A binder for this site on the dual specificity phosphatase of Acanthamoeba castellanii medusavirus must complement a chemically mixed surface. The target's helices present lysine, arginine and histidine, while its loops place aspartates among nonpolar and neutral polar residues. Covering such a surface strips water from charged groups, a cost that new interactions have to repay.

Target sequence: MADCIADLVAPGLYLGNIKALAALVSCESEEQSSWCVVSVLDDIDRHGLQMPRYVHGHHHITIRDAPGDDLSRHFAHAHEFIKKSLEQDKTVLVHCMAGISRSASIVAAHLMLERKIGRDEALAIVKRARPIAGPNHGFRKQLKELEGLIFAK

Starting minibinder, 93 residues: SKEELFKILTKLDDAVNKIGDEAYDKVKKEDPLMEQLKIYLAAYRKGDEKAKKKLFKVIDKIEKAVKEVEKEAPEYAEAVKKELKEMRKILKQ

The predicted pose of the binder on its target:
């Protein structure tokens, strides 16, 4: 459970750590082409890690796992990337280094926007699939703010 | 047992999240202590005994951080202290 490199959160949508990305890098080009990836990494890790070159699409978000960093500016674009990828019958991996905070926040935001549900309901779905997942308290606040925008009037 | 540690982690995580929700302006914005705890606990479960020392260090940091916010969320702060005490007890076995 806590040892899984990636977990299925919704049809075609995986949440994982850097080992999940590495596994995809090791796949043949044809297998890679059935995947899309959202990488949520800081600048050092993004430049120091090997990326899967043959995936159908790759969305990069450069951010630290720090409560003061603004992940929310990326919610809408990441959601649209995931939605489009799934509509094209691609499997989507959303990952960060640990698969605990940054990538979990992006997946939660996607579920909130896609299903019109609140933060706590989205996070419960994520945590049921990947028990170790949990955004830091800053990202939790940003997800609550997104909830307010979704349900405004 | 090591499995008991993960049950404690679930309760701890919930209490810490409640503190963050209630006392956001008082919680430090630079140190993801719970993520570090989760990483080291997973390593310890896999048999990495060196993770044990790192676990004690992170527990110390979480206890210090909770003390700084206990006025704002006293019920949840007490729950965190309780779960950390149980975690230490198991780690010393």
């Amino acid at each position: 459970m806590a040892d899984c490199i990636a977990d299925l959160v919704a049809p075609g949508l995986y949440l994982g750590n850097i080992k999940a990305l590495a596994a995809l890098v090791s796949c043949e080009s044809e297998e890679q082409s059935s995947w899309c990836v959202v990488s949520v990494l800081d600048d050092i890790d993004r430049h120091g890690l090997q990326m899967p070159r043959y995936v159908h699409g790759h969305h990069h978000i450069t951010i630290r796992d720090a409560p003061g960093d603004d992940l929310s500016r990326h919610f809408a674009h990441a959601h649209e990337f995931i939605k489009k990828s799934l509509e094209q019958d691609k499997t989507v991996l959303v990952h960060c280094m640990a698969g605990i905070s940054r990538s979990a926040s992006i997946v939660a935001a996607h579920l909130m926007l896609e299903r019109k549900i609140g933060r706590d309901e989205a996070l419960a779905i994520v945590k049921r699939a990947r028990p170790i997942a949990g955004p830091n308290h800053g990202f939790r606040k940003q997800l609550k703010e997104l909830e307010g925008l979704i349900f405004a009037k | 047992s090591k499995e008991e540690l993960f049950k404690i982690l679930t309760k701890l995580d919930d209490a810490v999240n409640k503190i963050g929700d209630e006392a956001y302006d008082k919680v430090k914005k630079e140190d993801p202590l719970m993520e570090q705890l989760k990483i080291y606990l997973a390593a310890y479960r896999k048999g990495d005994e060196k993770a044990k020392k790192k676990l004690f260090k992170v527990i110390d940091k979480i206890e210090k951080a909770v003390k700084e916010v206990e006025k704002e969320a006293p019920e949840y702060a007490e729950a965190v202290k309780k779960e950390l005490k149980e975690m230490r007890k198991i780690l010393k076995q």

All structures and effects on binding described here are computed predictions, plausible but unmeasured.

In the starting design, binder helix 1 forms salt bridges from D13 to target K127 and from D21 to target R119 and R140. Helix 2 runs from target H137, past I100 and I132, to D3.

## Mutant 1: F6E and E30W

The predicted affinity of the F6E/E30W mutant, set against the starting design, comes out behind. In helix 1, binder F6 rests against target A2, whereas E6 only grazes target P131. In helix 2, E30 brushes target P67, and W30 finds no lasting partner. Other contacts rearrange, with binder D31 reaching target N136 and H137 and binder E35 leaving target I100. Losing the aromatic packing may be the cost, although the changes are not separated. Neither is kept.

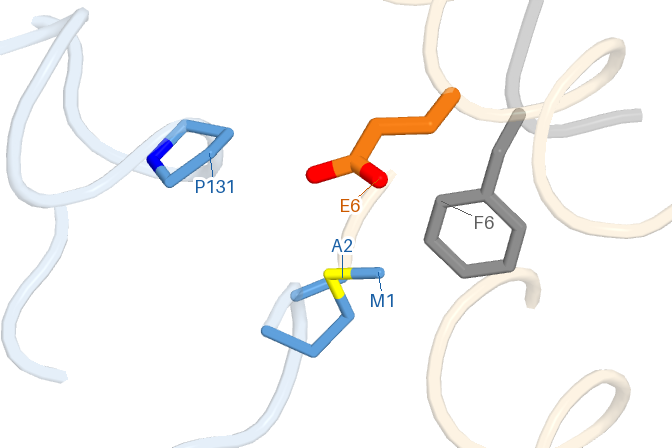
F6E near target M1, A2 and P131, with the old side chain in gray, the new one in orange and target residues in blue. Each close-up shows one of several predicted models, with close polar atoms joined by dashes; only those that persist from model to model count as bonds in the text.

## Mutant 2: E35K and A73S

With E35K and A73S on the binder, predicted binding is up relative to the starting design. In helix 2, E35 lies against target I100 but close to the like charge of target D65. K35 keeps the packing and forms a salt bridge with D65, though it now sits near the positive target R102. Binder loop position 73 has no persistent contact before or after.

The pose shifts: binder D14 pairs with target K127, and binder N17 and D31 hydrogen-bond to target H137. Binder V27 and K28 lose hold of H137, and Y24 leaves target K141. Turning a repulsion into an attraction is the likeliest source of the gain, but E35K is not tested alone. Both changes are carried forward.

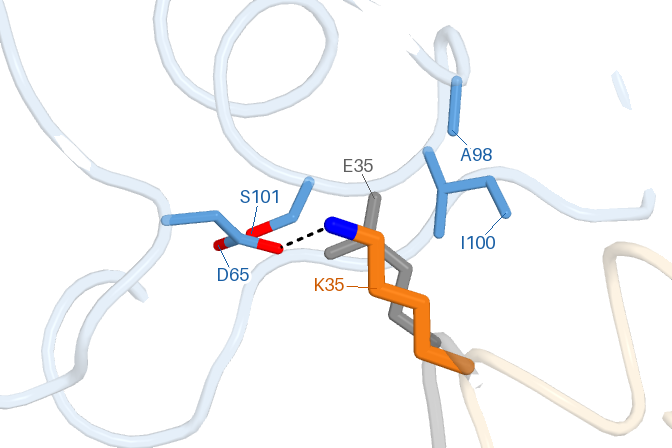
E35K with target D65, A98, I100 and S101.

## Mutant 3: E30L

If E30L is made in the best design so far, predicted binding goes up. Neither side chain at this helix 2 position steadily touches the target. Elsewhere, binder V27 regains target H137, while N17 loses its hydrogen bond to that residue and binder I39 leaves target A98. These contacts do not clearly explain the gain; leucine may stabilize the helix beside D31. The change is kept.

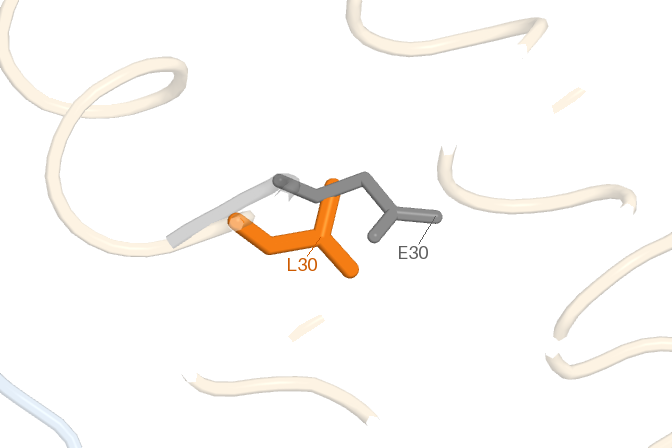
E30L, with no target residue near enough to be drawn.

## Mutant 4: K38L and R45L

The modelled affinity of the K38L/R45L mutant comes out far behind the best design so far. In helix 2, binder K38 lies across target I100 and I132, and R45 skims target M1 and C4. The mutant cannot be placed reliably, so its contacts are unknown. Lysine can pack with its long carbon chain while keeping its charged tip in water, an arrangement that the shorter, branched leucine may fail to reproduce. Both changes are discarded.

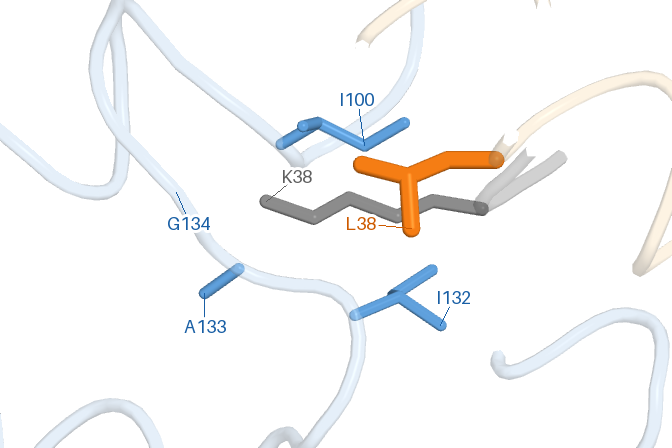
K38L with target I100, I132, A133 and G134.

## Mutant 5: D21I and Y24A

With D21I and Y24A on the binder, predicted binding is sharply down from the best design so far. Binder D21 bridges target R119 and R140, and Y24, in helix 2, covers target P67, H137 and G138. No dependable bound arrangement emerges for the mutant. Isoleucine cannot pair with arginine, and alanine lacks the ring's broad surface, so either loss could be responsible. Neither change is retained.

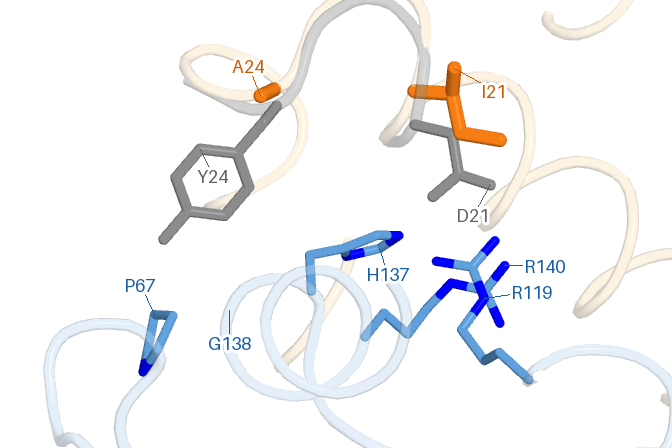
Y24A and D21I, overlaid on the earlier design's pose, with target P67, R119, H137, G138 and R140.

## Mutant 6: D21S and K38L

If D21S and K38L are made, expected binding falls far below the best design so far, and the binder's placement is again uncertain. Serine is polar but lacks the charge that binder D21 offers target R119 and R140, while leucine replaces the lysine lying on target I100 and I132. Both positions have now figured in repeated large losses, which suggests that they matter, although neither is changed alone. The mutant is set aside.

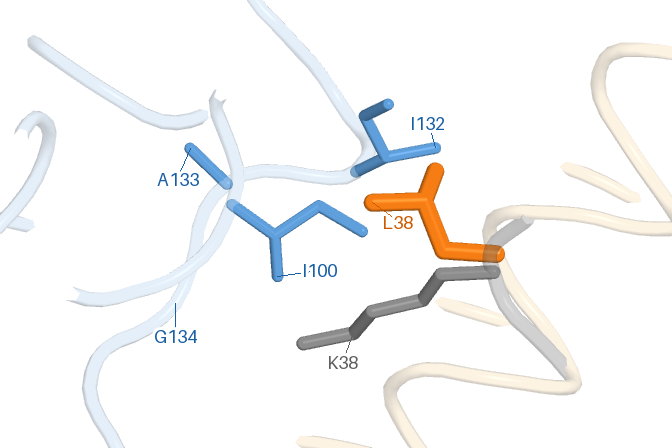
K38L, overlaid on the earlier design's pose, with target I100, I132, A133 and G134.

## Mutant 7: N17L and D31H

The predicted affinity of the N17L/D31H mutant trails the best design so far by a wide margin. In helix 1, L17 packs against target R140 as N17 does. Binder D31 nestles against target N136 and H137, hydrogen-bonding to the backbone and side chain of H137. H31 stays on N136 but bonds to target D65 instead, and binder I39 loses target I100. The broken network at H137 is a plausible cause, though L17 may contribute. Both changes are dropped.

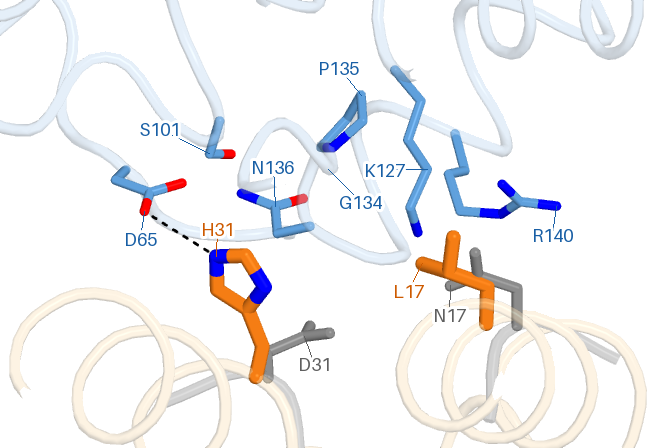
D31H and N17L with target residues including D65, K127, N136 and R140.

## Mutant 8: D13E and V27I

With D13E and V27I on the binder, computed binding is down against the best design so far. E13 preserves the salt bridge to target K127, but neighboring binder D14 loses its own, and binder K38 now lies near the like charge of K127. In helix 2, I27 lacks the contact that V27 makes with target H137. New packing of binder F6 on target I132 and T10 on K127 apparently does not compensate. Each change adds only a methylene group, suggesting a size-sensitive fit. Neither is kept.

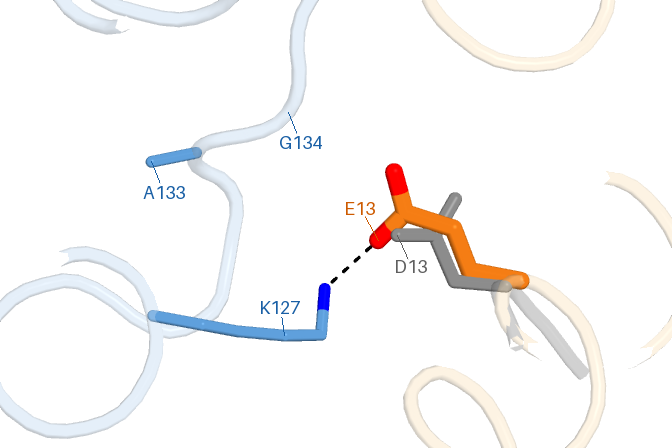
D13E with target K127, A133 and G134.

## Mutant 9: V27R and K46M

If V27R and K46M are made in helix 2, predicted binding drops steeply from the best design so far. Binder V27 touches target H137, while K46 lies against target D3 and near the like charge of K19. The mutant has no trustworthy pose. Arginine may be too large or too positive for the basic region around H137, and methionine gives up any attraction to D3 even as it removes the repulsion. The changes are not retained.

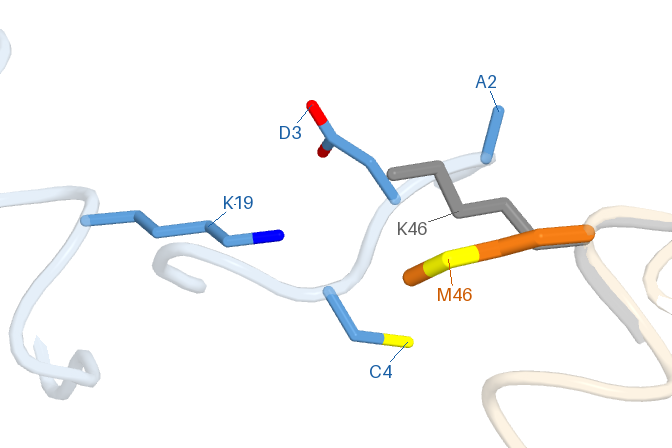
K46M, overlaid on the earlier design's pose, with target A2, D3, C4 and K19.

## Mutant 10: V16H and N17E

The computed affinity of the V16H/N17E mutant comes out far behind the best design so far. In helix 1, V16 has a backbone hydrogen bond to target H137, whereas H16 has no stable contact. E17 stays against target R140 and adds salt bridges to it and to K127. However, binder V27 leaves H137, and D31 loses target N136 and its bond to the H137 backbone. Disruption there probably outweighs both the new ion pairs and added packing by binder F6 and I39. Both changes are discarded.

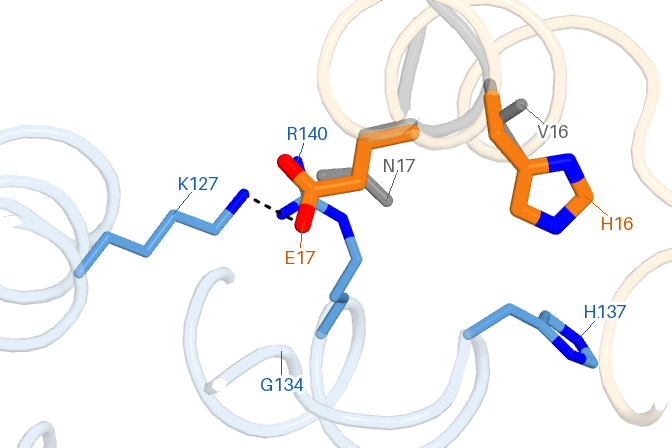
N17E and V16H with target K127, G134, H137 and R140.

## Mutant 11: A43L

With A43L on the binder, predicted binding is down from the best design so far. Neither alanine nor leucine at this helix 2 position consistently reaches the target, so the contacts offer no explanation. The larger side chain might disturb the binder's own packing. A43 stays.

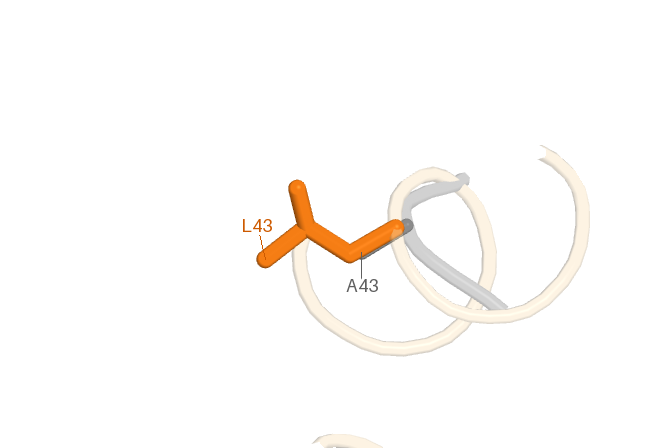
A43L, with no target residue within drawing distance.

## Mutant 12: D13E and N17D

If D13E and N17D are made, modelled binding falls far below the best design so far. Binder E13 still pairs with target K127. D17 keeps the packing against target R140, gains salt bridges to K127 and R140, and hydrogen-bonds to target H137. These favorable-looking contacts do not account for the loss. Another carboxylate among binder positions 13, 14 and 21 may cost more in repulsion and dehydration than it returns, which would also fit N17E. Neither change is kept.

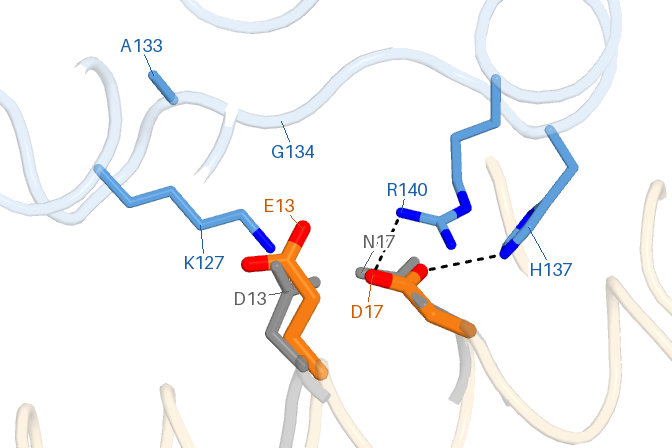
N17D and D13E with target K127, A133, G134, H137 and R140.

## Mutant 13: D31E

The predicted affinity of the D31E mutant, set against the best design so far, comes out far behind. Binder E31 makes the same kinds of contact with target N136 and H137 as D31, including the hydrogen bonds, so no missing interaction explains the result. Because this change stands alone, it points to side-chain length: glutamate may reach the same partners only with strain or a greater loss of flexibility. D31 is retained.

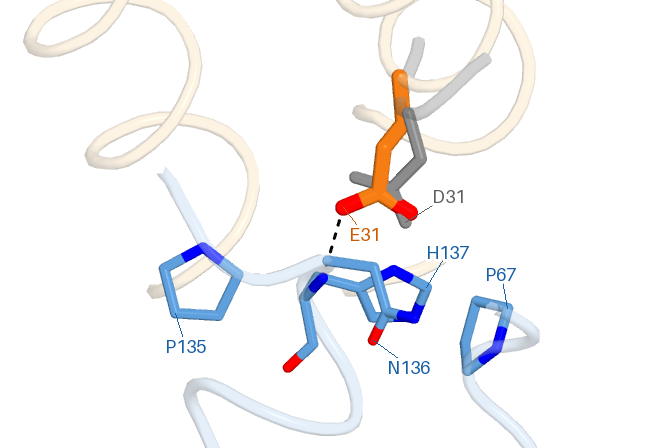
D31E with target P67, P135, N136 and H137.

## Mutant 14: L9F and K46T

With L9F and K46T on the binder, expected binding is far lower than for the best design so far. In helix 1, L9 sits against target I132, whereas F9 makes only glancing contact with P131 and I132. Binder T46 touches target C4 in place of D3 and carries no charge to oppose target K19. A poorly fitting ring or the loss of lysine beside D3 could underlie the decline. Both changes are dropped.

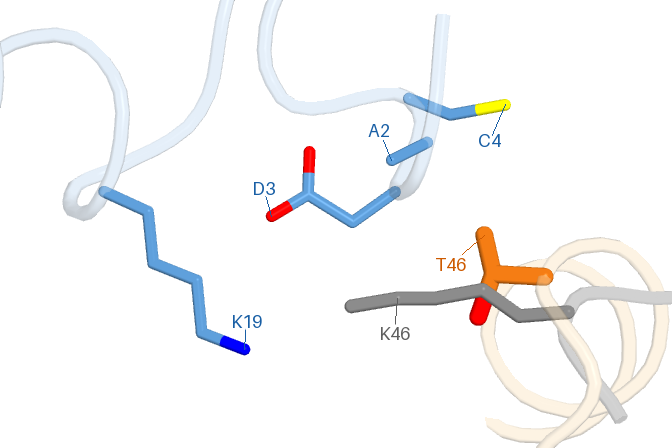
K46T with target A2, D3, C4 and K19.

## Mutant 15: K28E and E75P

If K28E and E75P are made in the best design so far, predicted binding goes up. Neither position 28 in helix 2 nor position 75 in helix 4 holds a steady target contact before or after, but binder Y24 regains its packing against target K141. The cause is unclear. Glutamate at 28 may better suit the basic surface nearby, or proline may alter the binder's shape. Both changes are kept.

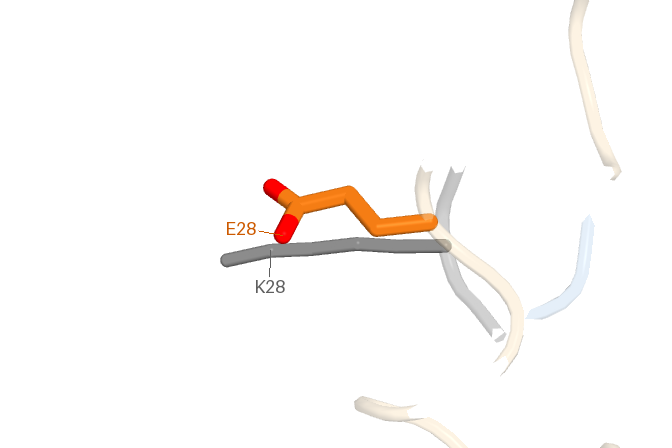
K28E, with no target residue close enough to show.

## The resulting design

Mutant 15 is the best design overall. It carries K28E, E30L, E35K, A73S and E75P, has a confidently modelled interface, and is predicted to bind far better than the starting design.

Final sequence: SKEELFKILTKLDDAVNKIGDEAYDKVEKLDPLMKQLKIYLAAYRKGDEKAKKKLFKVIDKIEKAVKEVEKESPPYAEAVKKELKEMRKILKQ

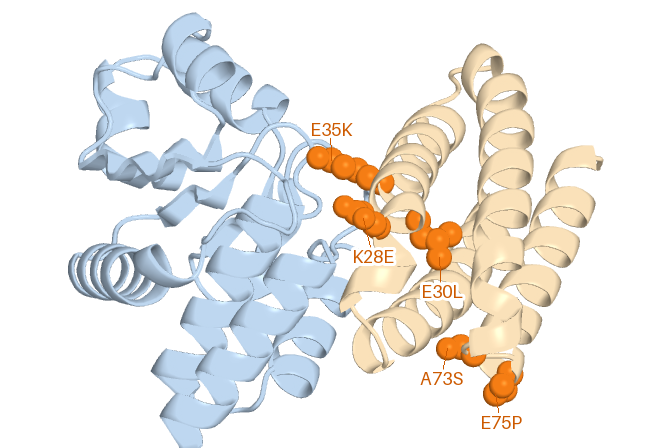
The final complex, with the target in pale blue, the binder in pale orange and side chains that differ from the start as orange spheres.

Along binder helix 1, the predictions favor aspartates at 13 and 14 facing target K127, and at 21 facing target R119 and R140, with a neutral asparagine between them at 17. Around target H137, they favor binder Y24, a compact V27 and specifically aspartate at 31. Binder L9, K38 and I39 supply aliphatic surface for the patch formed by target A98, I100 and I132, while lysines at 35 and 46 sit by target D65 and D3. Away from direct contact, leucine is favored over glutamate at 30, and alanine over leucine at 43.

The predictions disfavor lengthening binder D31, even with its charge preserved. On the less direct evidence of paired changes, they also argue against adding an acid at 17, enlarging 9 or 27, removing the charge at 21 or the ring at 24, and replacing the lysines at 38 and 46. Overall, they favor charges matched to the target in both sign and reach over simply adding salt bridges or hydrophobic bulk.